Scientist: The target is a bacterial DinB-like domain-containing protein: MATAQEPLIAVMYSPGNVQREDSIVAAKDDAIQELETAYQQFRGKIADLSDDAYREQWLGTWSLSELLAHMEGWWREMAGGFARVAAGQRPTPEGVSYTDADAWNEKFTQKTTAGKDALTAWDAGYGEYVSAARALPDDQYGVDSANGKPRIGNRLLQGAGVHHFAEHEEQLDAWLAGRTS

The starting design is a 65-residue minibinder: MKTKEEKFREKVRKILRRFVKEGYITEEEAEEIEKEYMKYARETGNWDQTLSSLYPAILYVALNQ

Here is the predicted structure of the unmutated complex.
């Protein structure tokens, strides 16, 4: 069985970067910087698209407006998760499940103003999510040395954060490559 | 030539394997998420759109550990 590693305080390393092995702050800051880079990259691809482009259906029944509303919805939900954890509570309210894809996506996409106004809401949702992540204490990030599993801050960041951007950016790139001006 | 269903399953498995490797979910949890997402995708026919909710489902499982 794996043995205990260095004490959490003594280790305080970013698990994904050898240059950050010595600080829990580096683990949080690294994760948030990675997220900011993904956000700016994704945003750069859509910021100058026309209102009509935002309305065009290309991802099943979704347009870009619905995709952005979907992403915003999960950011705001996870900002709530960060806030609950910061208050000493469970990240997910009792009786809530996030695995019913149709119900959650419908809930988030029903509220979208069609067209480019979705970008403003998307930016605001991202800001709320990142602000909530920054407010969660540094010791809630990193890897739990007792079991090798990511701490709650990383869990809240990854499900709606960097990996979520990467998947949607892949979908976005495929659509943009096929479009005519 | 792979079907839409085969392509979707491969994408789902690739994403789930990454989260297993990174310690967010177990192999057993990944298998259950895959089953649910295959069911949703078949029932709706919205393969790409259904994929968009996979990350929140993984998040839910990861948050309950």
């Amino acid at each position: 069985m794996a043995t205990a590693q260095e004490p959490l305080i003594a280790v305080m390393y970013s698990p994904g970067n050898v240059q950050r092995e010595d600080s829990i702050v580096a683990a949080k800051d690294d994760a948030i910087q990675e997220l900011e880079t993904a956000y700016q990259q994704f945003r750069g691809k859509i910021a100058d698209l026309s209102d009509d482009a935002y309305r065009e259906q290309w991802l099943g029944t979704w347009s870009l407006s619905e995709l952005l509303a979907h992403m915003e919805g999960w950011w705001r939900e996870m900002a709530g998760g960060f806030a609950r954890v910061a208050a000493g509570q469970r990240p997910t309210p009792e009786g809530v499940s996030y695995t019913d894809a149709d119900a959650w996506n419908e809930k988030f996409t029903q509220k979208t103003t069609a067209g480019k106004d979705a970008l403003t809401a998307w930016d605001a949702g991202y800001g709320e999510y990142v602000s909530a992540a920054r407010a969660l204490p540094d010791d809630q990030y990193g890897v739990d040395s007792a079991n090798g599993k990511p701490r709650i801050g990383n869990r809240l960041l990854q499900g709606a954060g960097v990996h979520h951007f990467a998947e949607h950016e892949e979908q976005l790139d495929a659509w943009l490559a096929g479009r005519t001006s | 030539m792979k079907t839409k269903e085969e392509k979707f399953r491969e994408k789902v498995r690739k994403i789930l394997r990454r989260f297993v490797k990174e310690g967010y979910i177990t192999e057993e949890e990944a298998e259950e998420i895959e089953k649910e997402y295959m069911k949703y995708a078949r029932e709706t026919g919205n393969w790409d759109q259904t994929l968009s909710s996979l990350y929140p489902a993984i998040l839910y499982v990861a948050l309950n550990q």

Where does it sit?

Colleague: The binder's third helix lies across target residues including Trp62, Trp74, Met78 and Leu156, while its first helix reaches the target's His163 and Glu167. All structures and binding effects here are predictions, with no binder made or tested. Substitutions are always in the binder, and three-letter names refer to the target unless I say otherwise.

Scientist: What happens with tyrosine 37 to phenylalanine, glutamine 49 to glutamate and tyrosine 60 to tryptophan?

Colleague: The trial is predicted to be neutral, so the starting design stays. Position 37, in helix 2, loses only marginal contacts. In helix 3, glutamate keeps glutamine's hydrogen bonds to Thr61, and tryptophan covers much the same loop as tyrosine, around Ser97 and Tyr98.

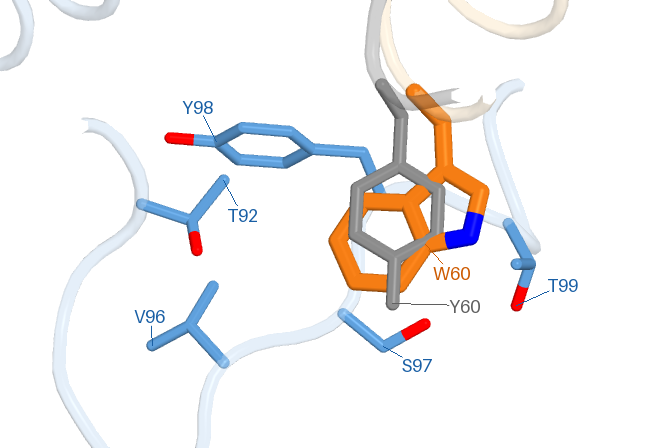
Tyrosine 60 to tryptophan near Ser97 and Tyr98, with the old side chain gray, the new one orange and target residues blue. Dashes in these pictures mark polar contacts in a single prediction; a bond that most other predictions lack is treated as absent in the text.

Scientist: And glutamate 36 to arginine, tyrosine 55 to histidine and leucine 63 to phenylalanine?

Colleague: Computed binding is essentially unchanged, and none is kept. Position 36 has no stable contact either way. In helix 3, phenylalanine adds Met78 and Ile152 to leucine's contacts, while histidine gives up Glu167 and a hydrogen bond to the His163 backbone. Gains and losses may cancel.

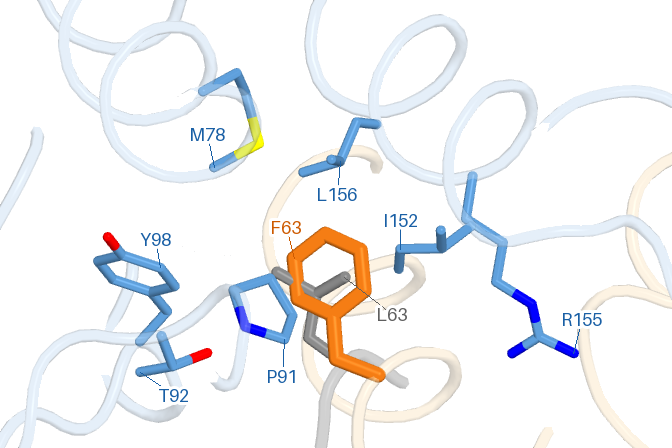
Leucine 63 to phenylalanine among Met78, Pro91, Ile152 and Leu156.

Scientist: What about lysine 11 to arginine, glutamate 36 to aspartate and tyrosine 40 to glutamine?

Colleague: Computed binding goes up, and all three carry forward. In helix 1, lysine's salt bridge with Glu167 gives way to arginine's with Glu170. Arginine's broad, charged tip suits this acidic patch, and positions 36 and 40 make little or no contact, but no substitution can be credited alone.

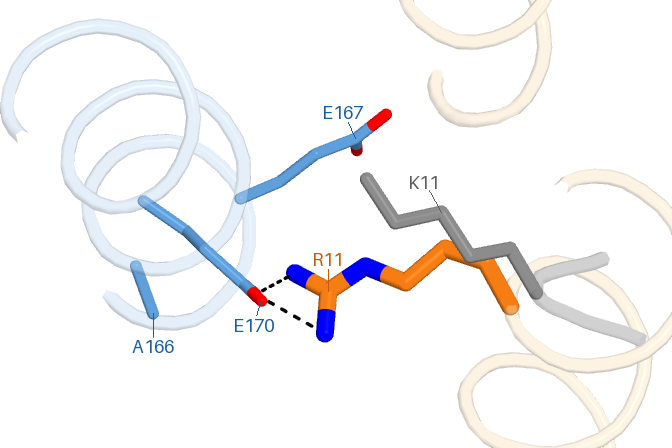
Lysine 11 to arginine beside Glu167 and Glu170.

Scientist: How about arginine 18 to lysine, tyrosine 24 to histidine and leucine 51 to tyrosine?

Colleague: They are predicted to be deleterious and are dropped. Lysine only grazes His163, where arginine rested, and the smaller ring at loop position 24 loses Gln158. New hydrogen bonds, from 24 to Arg155 and 51 to Glu167, apparently don't compensate.

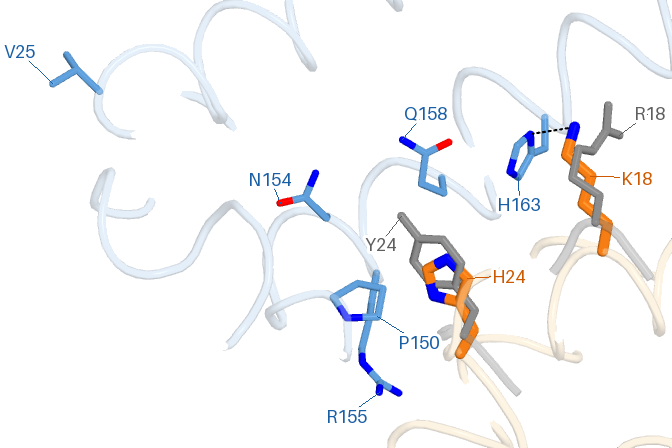
Tyrosine 24 to histidine and arginine 18 to lysine near Pro150, Arg155, Gln158 and His163.

Scientist: Next, glutamate 22 to histidine, tyrosine 55 to asparagine and tyrosine 60 to tryptophan?

Colleague: This set is predicted to be beneficial and becomes the best design so far. Position 22 trades a hydrogen bond with His163 for one with the Glu21 backbone. Compact asparagine adds His163 and His164 to its Gly159 contact. Tryptophan, whose ring NH is a donor, gains a hydrogen bond to the Val96 backbone. It also appeared in a neutral trial, so its share is uncertain.

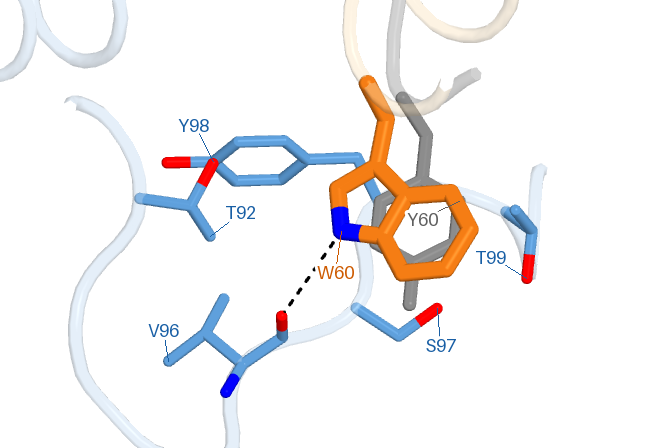
Tyrosine 60 to tryptophan alongside Val96, Ser97, Tyr98 and Thr99.

Scientist: What of serine 53 to aspartate, leucine 59 to isoleucine and leucine 63 to phenylalanine?

Colleague: They are predicted to be severely damaging and are discarded. No reliable binding arrangement emerges, so there are no new contacts to read. Serine sat against Ala101 and hydrogen-bonded to Asn105, and a charge may fit poorly there. Isoleucine, replacing a leucine beside Gly159, is also less comfortable in helices.

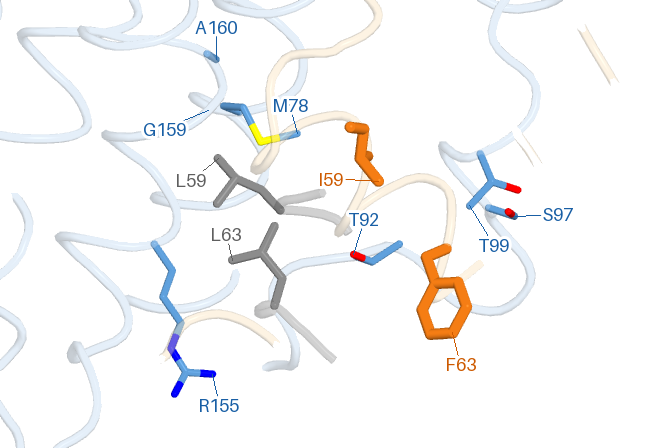
Leucine 63 to phenylalanine and leucine 59 to isoleucine, laid onto the earlier design's pose near Met78, Arg155 and Gly159.

Scientist: And glutamine 40 to glutamate with glutamine 49 to methionine?

Colleague: Computed binding goes down sharply, so both glutamines stay. In the best design so far, glutamine 40 hydrogen-bonds to the backbone of Thr99 and Ala101, while glutamate, lacking a side-chain donor, makes no lasting contact. Largely nonpolar methionine loses the bonds to Leu59, Thr61 and Asn105. Either loss could matter.

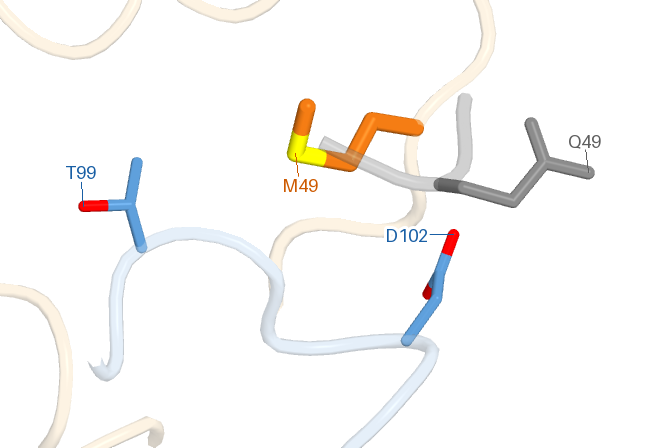
Glutamine 49 to methionine near Thr99 and Asp102, with the old binder laid onto the new pose.

Scientist: What do arginine 11 to phenylalanine and aspartate 48 to asparagine do?

Colleague: The pair is predicted to be strongly deleterious and is dropped. Arginine by now bridges both Glu167 and Glu170, which an uncharged ring cannot do. Position 48 leaves the target's Leu59, and the binder shifts, losing position 24's packing on Pro150 and Arg155.

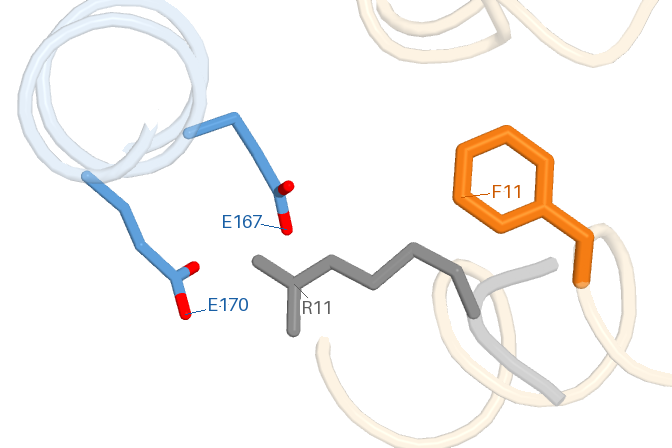
Arginine 11 to phenylalanine with Glu167 and Glu170.

Scientist: How do tyrosine 24 to phenylalanine and glutamine 40 to alanine fare?

Colleague: Computed binding goes down, and neither is retained. Phenylalanine keeps most of tyrosine's packing, but alanine cannot reach the backbone of Thr99 and Ala101. The binder also moves, so those lost hydrogen bonds are only one possible cause.

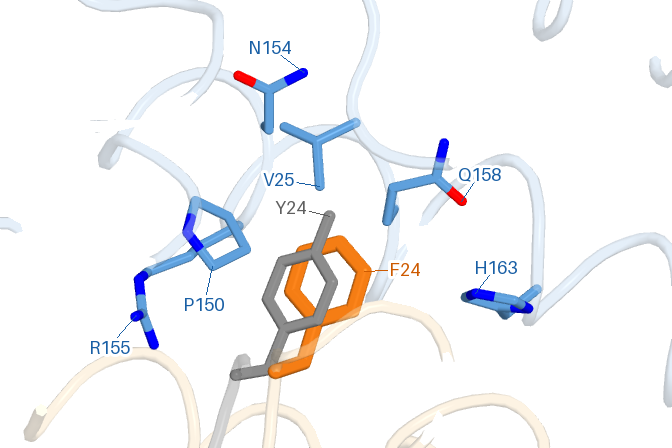
Tyrosine 24 to phenylalanine near Pro150, Asn154, Arg155 and Gln158.

Scientist: And phenylalanine 19 to arginine, alanine 57 to valine and leucine 59 to isoleucine?

Colleague: This trial is predicted to be damaging and is set aside. Position 19 still meets His163, valine only brushes Tyr98 and Ala101, and position 59 exchanges Gln158 for Met78. These modest changes explain little, though binder positions 11 and 40 lose polar contacts. Two beta-branched residues might strain helix 3.

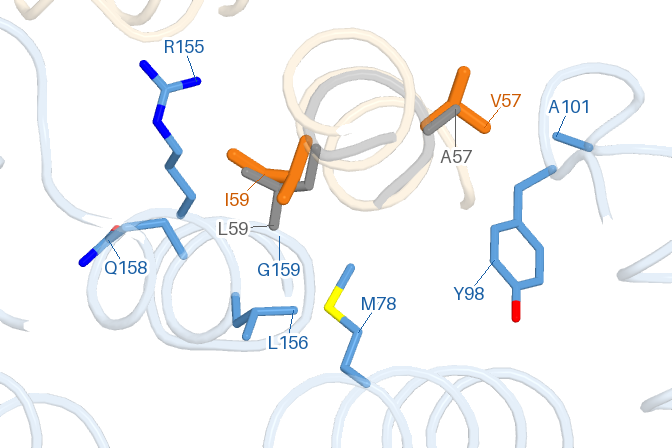
Leucine 59 to isoleucine and alanine 57 to valine near Met78, Tyr98 and Gly159.

Scientist: What about lysine 14 to glutamate, arginine 18 to glutamate and asparagine 55 to tyrosine?

Colleague: Computed binding goes down, so the design stays as it is. Position 14 remains out of contact, and tyrosine reaches Glu167 while leaving Gly159. Glutamate 18 loses arginine's hydrogen bond to His163, and the added negative charge may be unwelcome near the target's acidic residues.

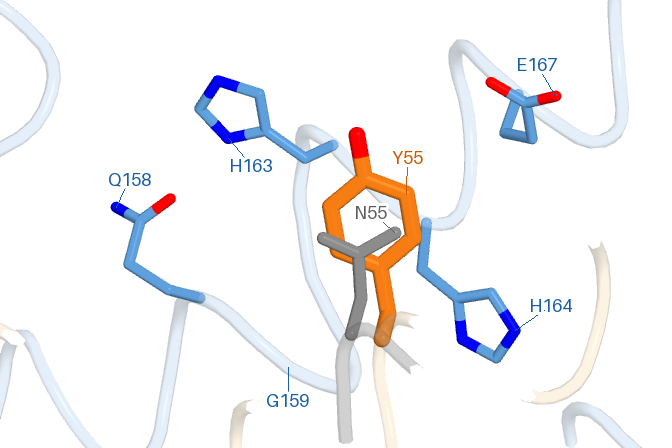
Asparagine 55 to tyrosine beside Gly159, His163, His164 and Glu167.

Scientist: And glutamine 49 to glutamate with leucine 63 to phenylalanine?

Colleague: They are predicted to be advantageous, and both carry forward. Glutamate loses a hydrogen bond to Leu59 but accepts them from both Thr61's backbone and side chain. Phenylalanine leaves Arg155, adds Met78 to its nonpolar neighbors Pro91 and Leu156, and bonds through its backbone to Arg90. Each appeared earlier without a gain, so context seems to matter.

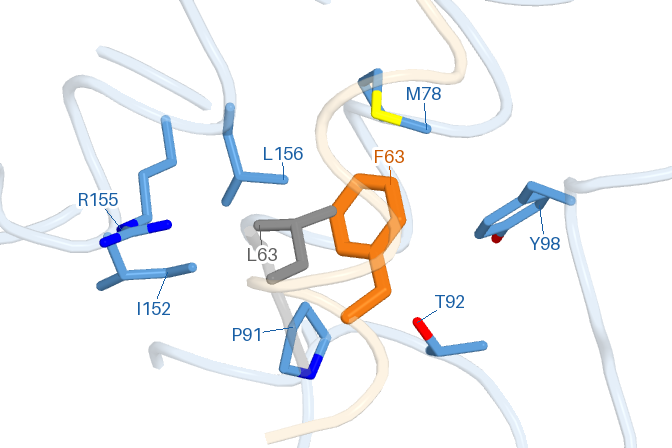
Leucine 63 to phenylalanine near Met78, Pro91, Arg155 and Leu156.

Scientist: What happens with tyrosine 24 to tryptophan, tyrosine 37 to phenylalanine and threonine 50 to valine?

Colleague: The combination is predicted to be deleterious and is not kept. Position 24 loses Val25 and its backbone hydrogen bond to Arg155, while 37 still rests on Ala101. Valine resembles threonine in shape but lacks the hydroxyl that bonded to Asp102.

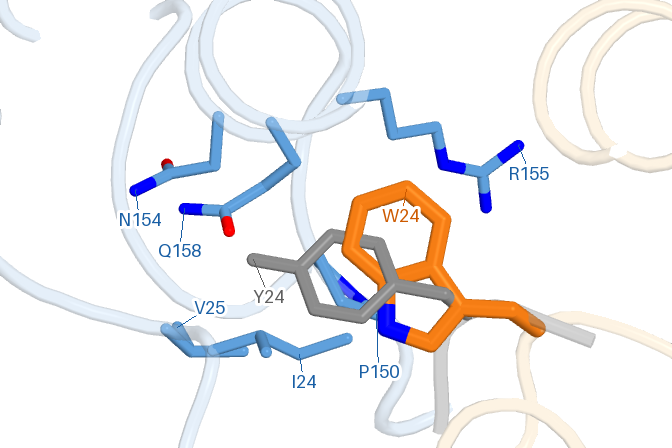
Tyrosine 24 to tryptophan near Val25, Pro150, Arg155 and Gln158.

Scientist: And tyrosine 24 to tryptophan with aspartate 48 to glutamate?

Colleague: Computed binding goes down, and both are dropped. Tryptophan loses Val25 and Arg155 altogether, suggesting that the larger ring fits awkwardly. The longer glutamate swaps a hydrogen bond to the Gly60 backbone for one to Gln171, which may also contribute.

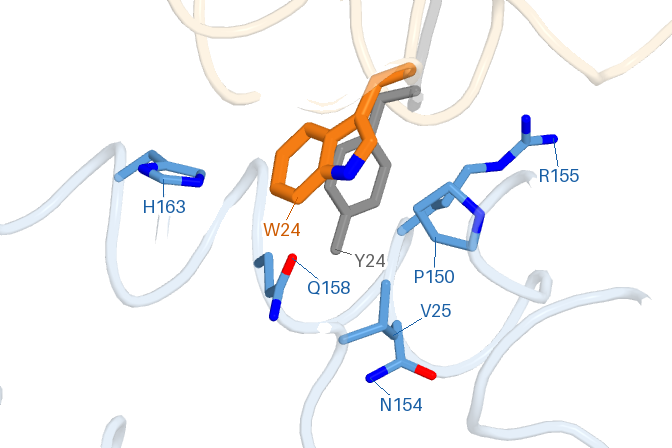
Tyrosine 24 to tryptophan with Pro150, Arg155, Gln158 and His163.

Scientist: What about aspartate 36 to glutamate and asparagine 55 to arginine?

Colleague: They are predicted to be highly damaging and are discarded. Position 36 still just skims Thr99. Arginine adds a salt bridge with Glu167 and a hydrogen bond to the His163 backbone, yet binder positions 18, 46 and 48 lose hydrogen bonds. The long side chain may unsettle the wider interface.

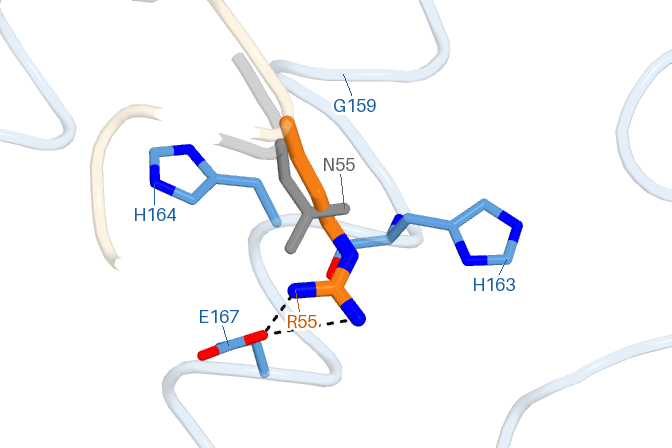
Asparagine 55 to arginine beside Gly159, His163, His164 and Glu167.

Scientist: Which design is best overall?

Colleague: The one from the twelfth trial, with a confidently modelled interface and far better predicted binding than the start: MKTKEEKFRERVRKILRRFVKHGYITEEEAEEIEKDYMKQARETGNWDETLSSLNPAILWVAFNQ

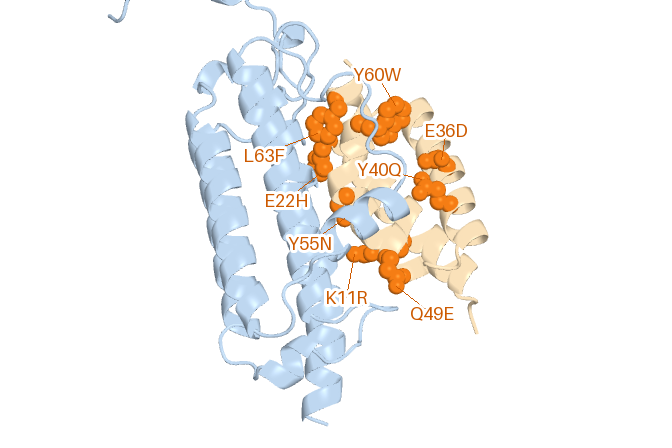
The final complex, with the target pale blue, the binder pale orange and side chains that differ from the start as orange spheres.

Scientist: What does this target want from a binder?

Colleague: Substitutions came in groups, so individual preferences are inferences. In helix 1, the predictions favor arginine at 11 for Glu167 and Glu170, and at 18 for His163. They favor tyrosine at 24 against Pro150 and Arg155, and glutamine at 40 for the backbone of Thr99 and Ala101.

Helix 3 carries most of the interface. It does best with aspartate at 48 by Gly60, a hydrogen-bond acceptor at 49 for Thr61, and hydroxyls at 50 for Asp102 and at 53 for Trp74 and Asn105. Compact asparagine suits 55, and aromatic rings suit 60, by Thr99, and 63, among Met78, Pro91 and Leu156.

The predictions argue against removing the positive charges at 11 and 18, changing the ring at 24, stripping polar groups from 40, 49 or 50, or placing aspartate at 53, arginine at 55 or isoleucine at 59.